Interviewer: The target is Immunity protein 22, from bacteria: MRKINDGTPDKISVWAGNTTKSFEGFSEYFEGLEDPDSDCGIHRDFGCKFIDTDFFVSYMTAERRIVPIEELCTEVGCNSLETERAIVERCREIGLHEGNVICYYGNATFTESDPDYRYNDMVFIGTFDDPRKRKTR

The starting minibinder is: YEEFLEEFERLLEELKRVLPNAEELEREFRREFEEVQEEAEAGEEPEEEIRLEFRQVLSKVRNKTWKLQLRQRRARNQ

A model of the two together, with the target as the first chain:
Amino acid sequence: MRKINDGTPDKISVWAGNTTKSFEGFSEYFEGLEDPDSDCGIHRDFGCKFIDTDFFVSYMTAERRIVPIEELCTEVGCNSLETERAIVERCREIGLHEGNVICYYGNATFTESDPDYRYNDMVFIGTFDDPRKRKTR
Amino acid sequence: YEEFLEEFERLLEELKRVLPNAEELEREFRREFEEVQEEAEAGEEPEEEIRLEFRQVLSKVRNKTWKLQLRQRRARNQ
Repeated sequence: MRKINDGTPDKISVWAGNTTKSFEGFSEYFEGLEDPDSDCGIHRDFGCKFIDTDFFVSYMTAERRIVPIEELCTEVGCNSLETERAIVERCREIGLHEGNVICYYGNATFTESDPDYRYNDMVFIGTFDDPRKRKTR
Repeated sequence: YEEFLEEFERLLEELKRVLPNAEELEREFRREFEEVQEEAEAGEEPEEEIRLEFRQVLSKVRNKTWKLQLRQRRARNQ
């Protein structure tokens, strides 16, 4: 089951949710992102052997404080406010109004087969257009 | 924009704690931060877009520290 497709320019994929795991426990899922011999949780869930940490970012709020999803989405390193607003709107559509963890993968698209599946206590929000240029019109 | 500078400096200090010889990386992050300051001074972009660009730079620094912490954790478990 192929899930992740990295190398898709001008795309960003986003996951967010609520975890009770410690920072250390939450981080275990990502241990060995760039190591093809790793069998970390995200490699299994994404169906890949390599995740490029130049494009993949994970964030947990201070002390796992639950914040409105709008605040959490400001931590996404997207290239435009339009993209940020689209992510927020999608979170609202699926009923995710607050959280303490978010991650995103630039230049990647994601196809999930089970909408009820959780990725390290996160839900897949969507794949969004995110052109990367400050002077792009 | 002063709050972005304060946070930037704090995040760099955290990075230097994890990576003692971070001089080249620090220069690169400072260059990126200064580019956004120059764009802000030019006044050609909306303030909202400038703030987004600052947040992007801050996120890069925070993520680098997070990646290094993951590597250190992996080494301990071996």

Designer: All structures and binding outcomes here are computer predictions, not measurements.

Interviewer: The first step is Glu39→Arg, in the binder's second helix. True or false: it is predicted to outperform the starting design, our reference.

Designer: False, the two roughly tie, so the reference stays. Glu39 has no stable target contact, and arginine only brings a positive charge near the target's positive Arg137.

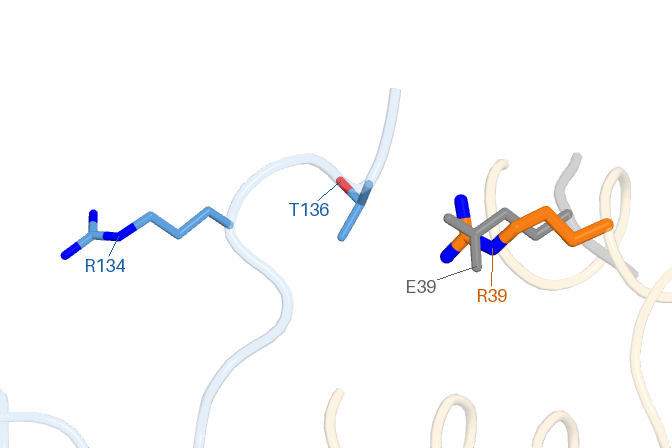
Glu39→Arg is shown with target Arg134 and Thr136, with the old side chain gray, the new one orange and target residues blue. Here and below, any dashes link polar atoms that lie close in one sampled model; the text counts only contacts that most of the models share.

Interviewer: Judge Gln69→Leu, in the third helix: does predicted binding drop?

Designer: No, it holds steady, and the reference stands. Glutamine only grazes target Phe23, and leucine, though hydrophobic, finds no lasting contact.

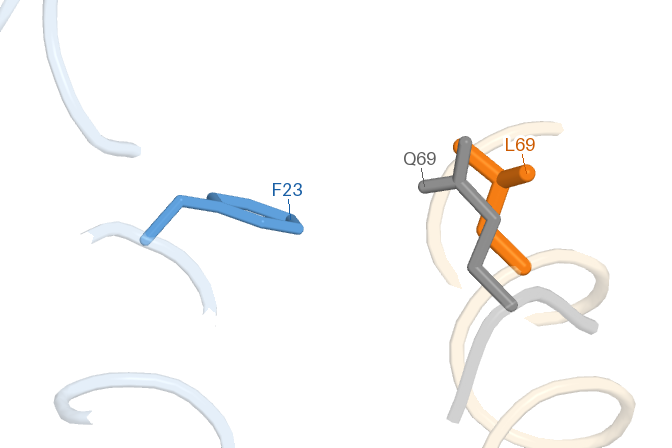
Gln69→Leu is shown with target Phe23.

Interviewer: Is the target expected to be bound less tightly after Ser59→Val, also in the third helix?

Designer: No, more tightly, and this becomes the reference. Serine brushes target Glu75 and Tyr104; valine brushes those and Gly77. Binder Arg62 also gains a hydrogen bond to the backbone of target Glu75. A slightly larger, nonpolar side chain may fill this space better.

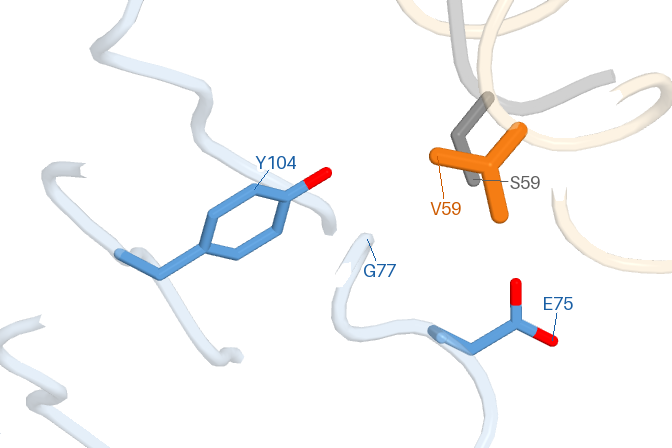
Ser59→Val is shown with target Glu75, Gly77 and Tyr104.

Interviewer: Up, down or flat: how does Glu39→Leu affect modelled binding?

Designer: Flat. Neither side chain holds a contact with the target, and Glu39 stays.

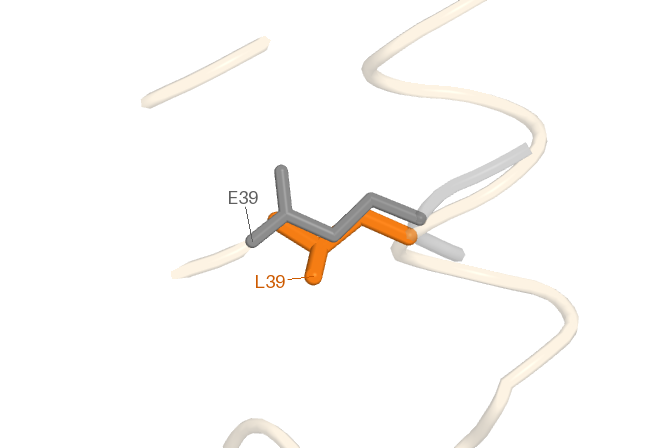
Glu39→Leu is shown, with no target residue near enough to draw.

Interviewer: True or false: Arg62→Met, in the third helix, would beat the reference in predicted binding.

Designer: False, it falls far short and is discarded. Arginine rests against target Tyr59 and holds target Glu75 through both a salt bridge and a backbone hydrogen bond. Methionine cannot supply that polar pairing, a plausible cause, but the variant cannot be placed reliably on the target, so its contacts are unknown.

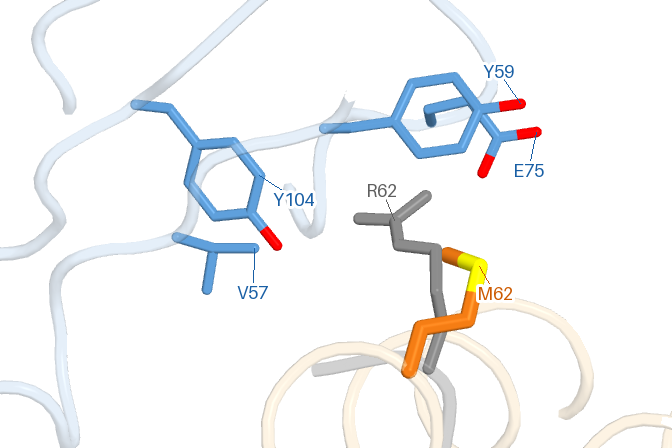
Arg62→Met is shown with target Val57, Tyr59, Glu75 and Tyr104.

Interviewer: Judge Lys67→Ile, further along that helix: does computed binding drop?

Designer: No, it climbs sharply, and Ile67 joins Val59 in the reference. Lysine's hydrogen bond to target Thr53 and salt bridge with target Asp54 disappear, while isoleucine still lies against Thr53. Other contacts shift: binder Val59 now meets target Val57, and binder Gln56 gains contacts with target Gly77 and Asn79, though binder Asn63 and Trp66 give up some contact. The branched, nonpolar side chain may let the helix settle better.

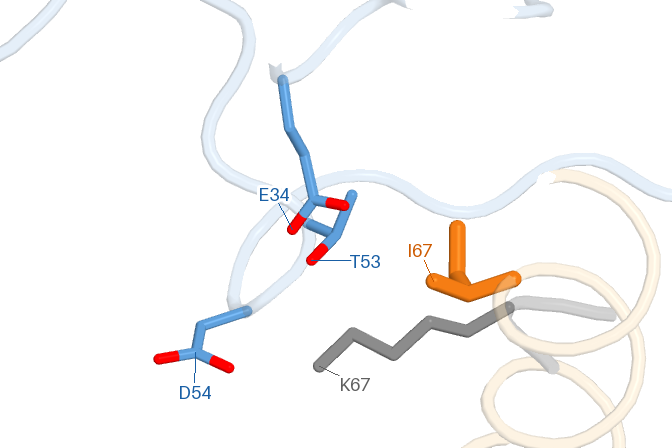
Lys67→Ile is shown with target Glu34, Thr53 and Asp54.

Interviewer: Will the predicted grip loosen after Arg74→Tyr, near the end of that helix?

Designer: No, it tightens, and Tyr74 is carried forward. Arginine touches target Gly32 and forms a salt bridge with Asp35. Tyrosine hydrogen-bonds to that aspartate and lies across target Glu31, Gly32, Asp35 and Ser38. Covering more of this loop probably outweighs the lost charge pair. Binder Arg71 and Asn77 also gain hydrogen bonds, to target Thr53 and Glu31 respectively.

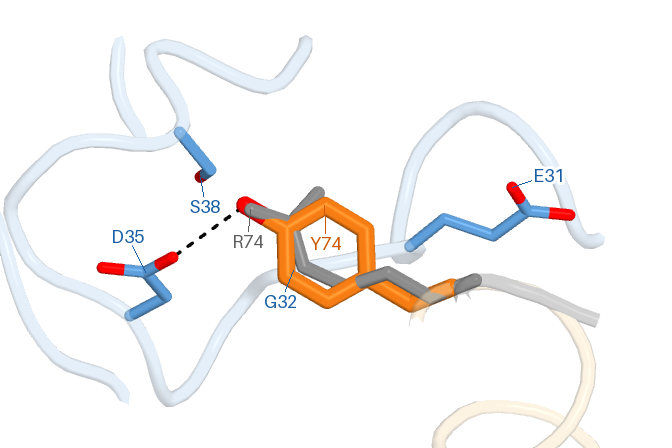
Arg74→Tyr is shown with target Glu31, Gly32, Asp35 and Ser38.

Interviewer: This step pairs a loop replacement with one in the third helix, Glu44→Leu/Arg73→Lys. Is predicted binding up, down or flat?

Designer: Flat, so neither is kept. Leu44 loses only a glancing contact with target Thr136. Lys73 gives up arginine's contacts with target Glu24 but preserves the salt bridge to target Glu31.

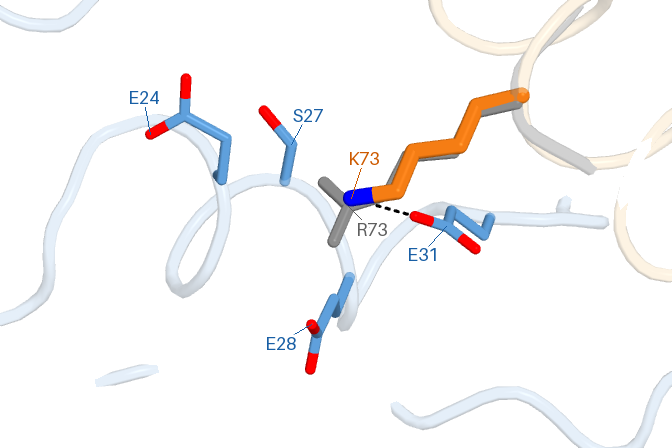
Arg73→Lys is shown with target Glu24, Ser27, Glu28 and Glu31.

Interviewer: True or false: Glu39→Lys is expected to bind better than the reference.

Designer: False, they come out about level. In the current reference, Glu39 forms a salt bridge with target Lys135. Lysine loses it without apparent cost, suggesting that it contributes little. Glu39 remains.

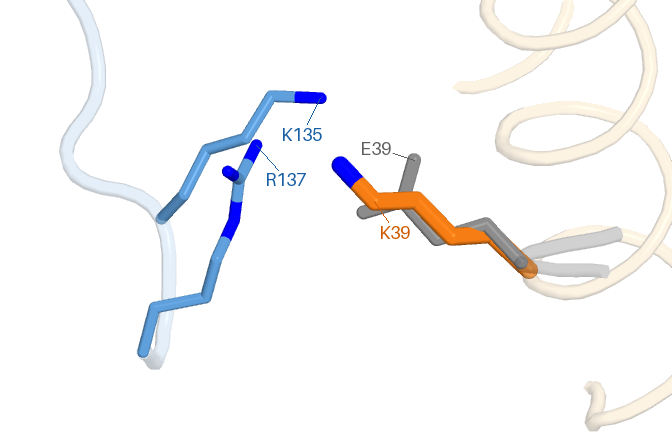
Glu39→Lys is shown with target Lys135 and Arg137.

Interviewer: Judge Glu49→Asn, early in the third helix: does modelled binding fall?

Designer: No, it holds, leaving the reference unchanged. Glutamate pairs with target Lys133 but also sits near the negative target Glu82. Asparagine just skims target Leu81, so losing an attraction and a repulsion together may even out.

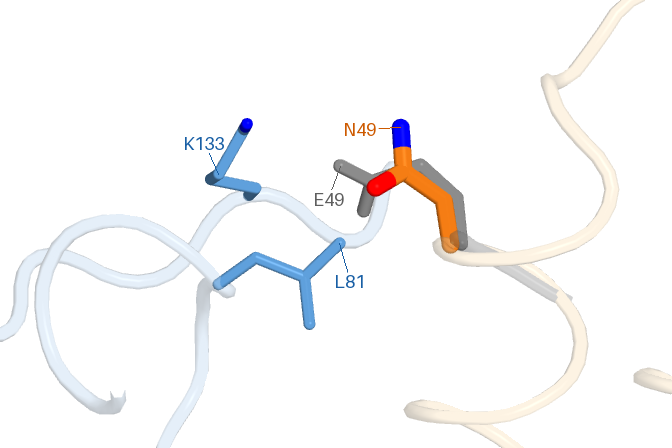
Glu49→Asn is shown with target Leu81 and Lys133.

Interviewer: Is the target predicted to be held less tightly after Gln56→Phe, in the same helix?

Designer: Yes, far less tightly, so Gln56 stays. Glutamine fits against target Gly77 and hydrogen-bonds to target Asn79 and the backbone of Cys78. Phenylalanine keeps the Gly77 contact but cannot make those bonds, and binder Glu48, Asn63 and Leu70 lose contacts too. This target loop seems to suit a slimmer, polar partner.

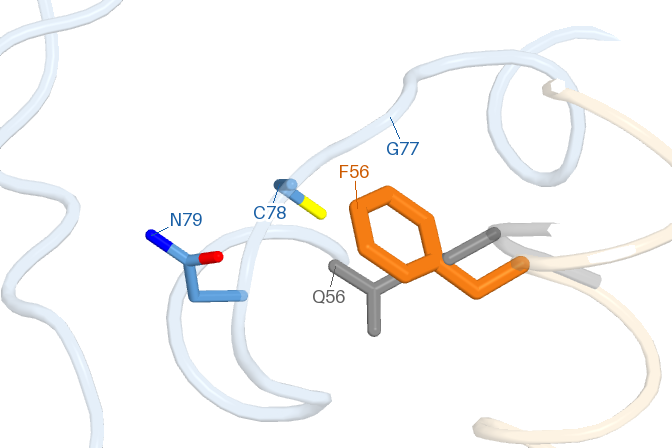
Gln56→Phe is shown with target Gly77, Cys78 and Asn79.

Interviewer: Up, down or flat: where does Arg62→Leu take computed binding?

Designer: Down, a long way, and Arg62 is retained. Leucine still leans on target Tyr59 but loses both bonds to target Glu75, while binder Leu52, Gln56 and Val59 also shed contacts. Together with the methionine result, this suggests that nonpolar contact cannot replace arginine's charge and hydrogen bonding.

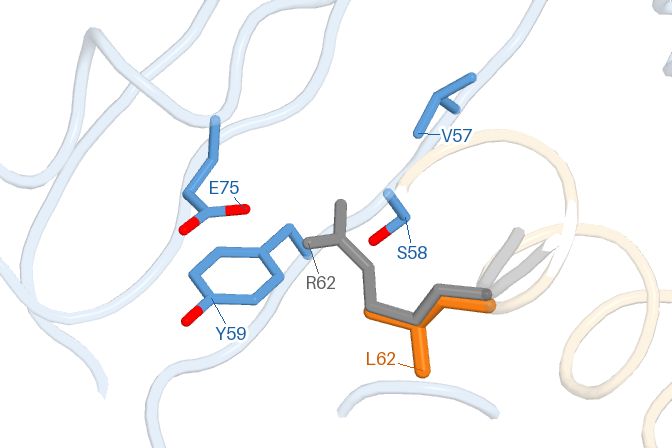
Arg62→Leu is shown with target Val57, Ser58, Tyr59 and Glu75.

Interviewer: True or false: Glu49→Arg would outdo the reference in the predictions.

Designer: False, it is about a tie and is not adopted. Arginine trades the salt bridge for faint contacts with target Asn79, Ser80, Leu81 and Lys133. Even reversing the charge here appears to matter little.

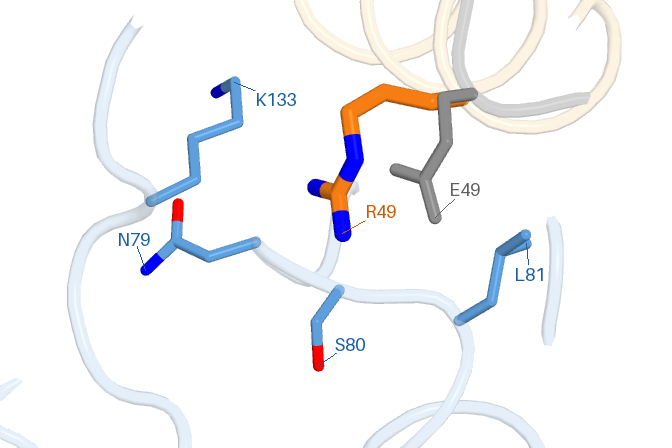
Glu49→Arg is shown with target Asn79, Ser80, Leu81 and Lys133.

Interviewer: Judge Arg73→Lys on its own: does expected binding drop?

Designer: No, it stays about the same, and the reference keeps arginine. Lysine again maintains the packing and salt bridge with target Glu31, so arginine's extra reach to target Glu24 looks dispensable.

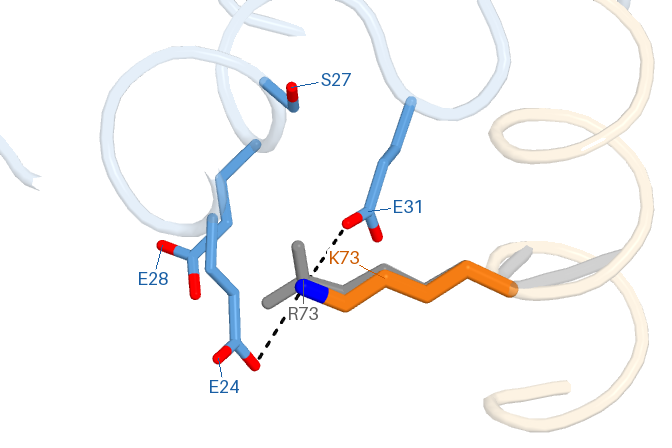
Arg73→Lys is shown with target Glu24, Ser27, Glu28 and Glu31.

Interviewer: Will modelled binding be weaker after Glu49→Gln/Ile67→Met?

Designer: Yes, weaker, and both are set aside. Gln49 exchanges the salt bridge with target Lys133 for a hydrogen bond to the backbone of target Asn79. Met67 keeps touching target Thr53 and adds Phe56. These contacts don't explain the decline. The tolerance of position 49 in other steps casts suspicion on methionine, but neither replacement is tested alone.

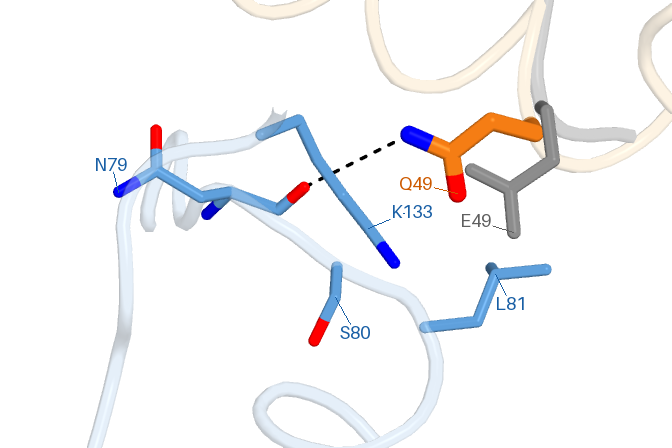
Glu49→Gln is shown with target Asn79, Ser80, Leu81 and Lys133.

Interviewer: Up, down or flat: what is predicted for Glu2→Gly/Glu53→Leu, in the first and third helices?

Designer: Up, and both enter the reference. Position 2 has no lasting target contact before or after, and Leu53 loses glutamate's salt bridge with target Lys135. Binder Glu39 also loses its bridge to that lysine, and binder Gln56 its hydrogen bond to target Asn79. The contacts leave the gain unexplained, and neither replacement can be credited separately.

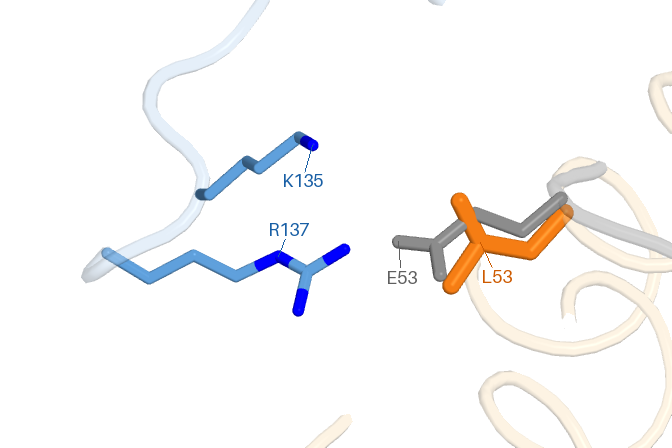
Glu53→Leu is shown with target Lys135 and Arg137.

Interviewer: Which design is best overall?

Designer: The one carrying Glu2→Gly/Glu53→Leu/Ser59→Val/Lys67→Ile/Arg74→Tyr. It is predicted to bind far better than the start, with a confidently modelled interface: YGEFLEEFERLLEELKRVLPNAEELEREFRREFEEVQEEAEAGEEPEEEIRLLFRQVLVKVRNKTWILQLRQRYARNQ

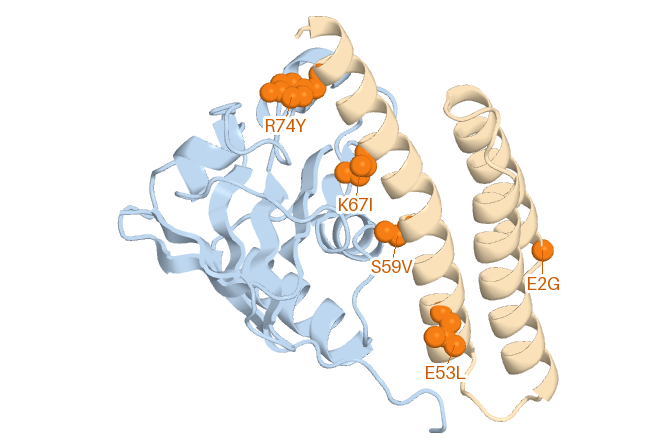
The final complex is shown with the target pale blue, the binder pale orange and the side chains that differ from the start as orange spheres.

Interviewer: What does this target want from a binder?

Designer: The predictions favor an interface carried by the third helix, with two polar anchors: binder Arg62 against target Glu75 and Tyr59, and binder Gln56 against target Gly77 and the Cys78 backbone. They favor branched, nonpolar side chains at binder positions 59 and 67, with valine beside target Val57 and isoleucine on target Thr53. At binder position 74, they favor a tyrosine that covers the target loop around Asp35 and hydrogen-bonds to it.

Binder Leu52 rests on target Leu81, binder Trp66 and Leu70 gather around target Phe30, binder Arg55 pairs with target Glu84, and binder Asn63 bonds to the backbone of a target strand, though no step tests these. Binder position 73 accepts arginine or lysine opposite target Glu31, while the replacements tried singly at 39, 49 and 69 make little difference.

The predictions argue most strongly against trading the polar anchors for hydrophobic side chains, whether methionine or leucine at binder position 62 or phenylalanine at 56.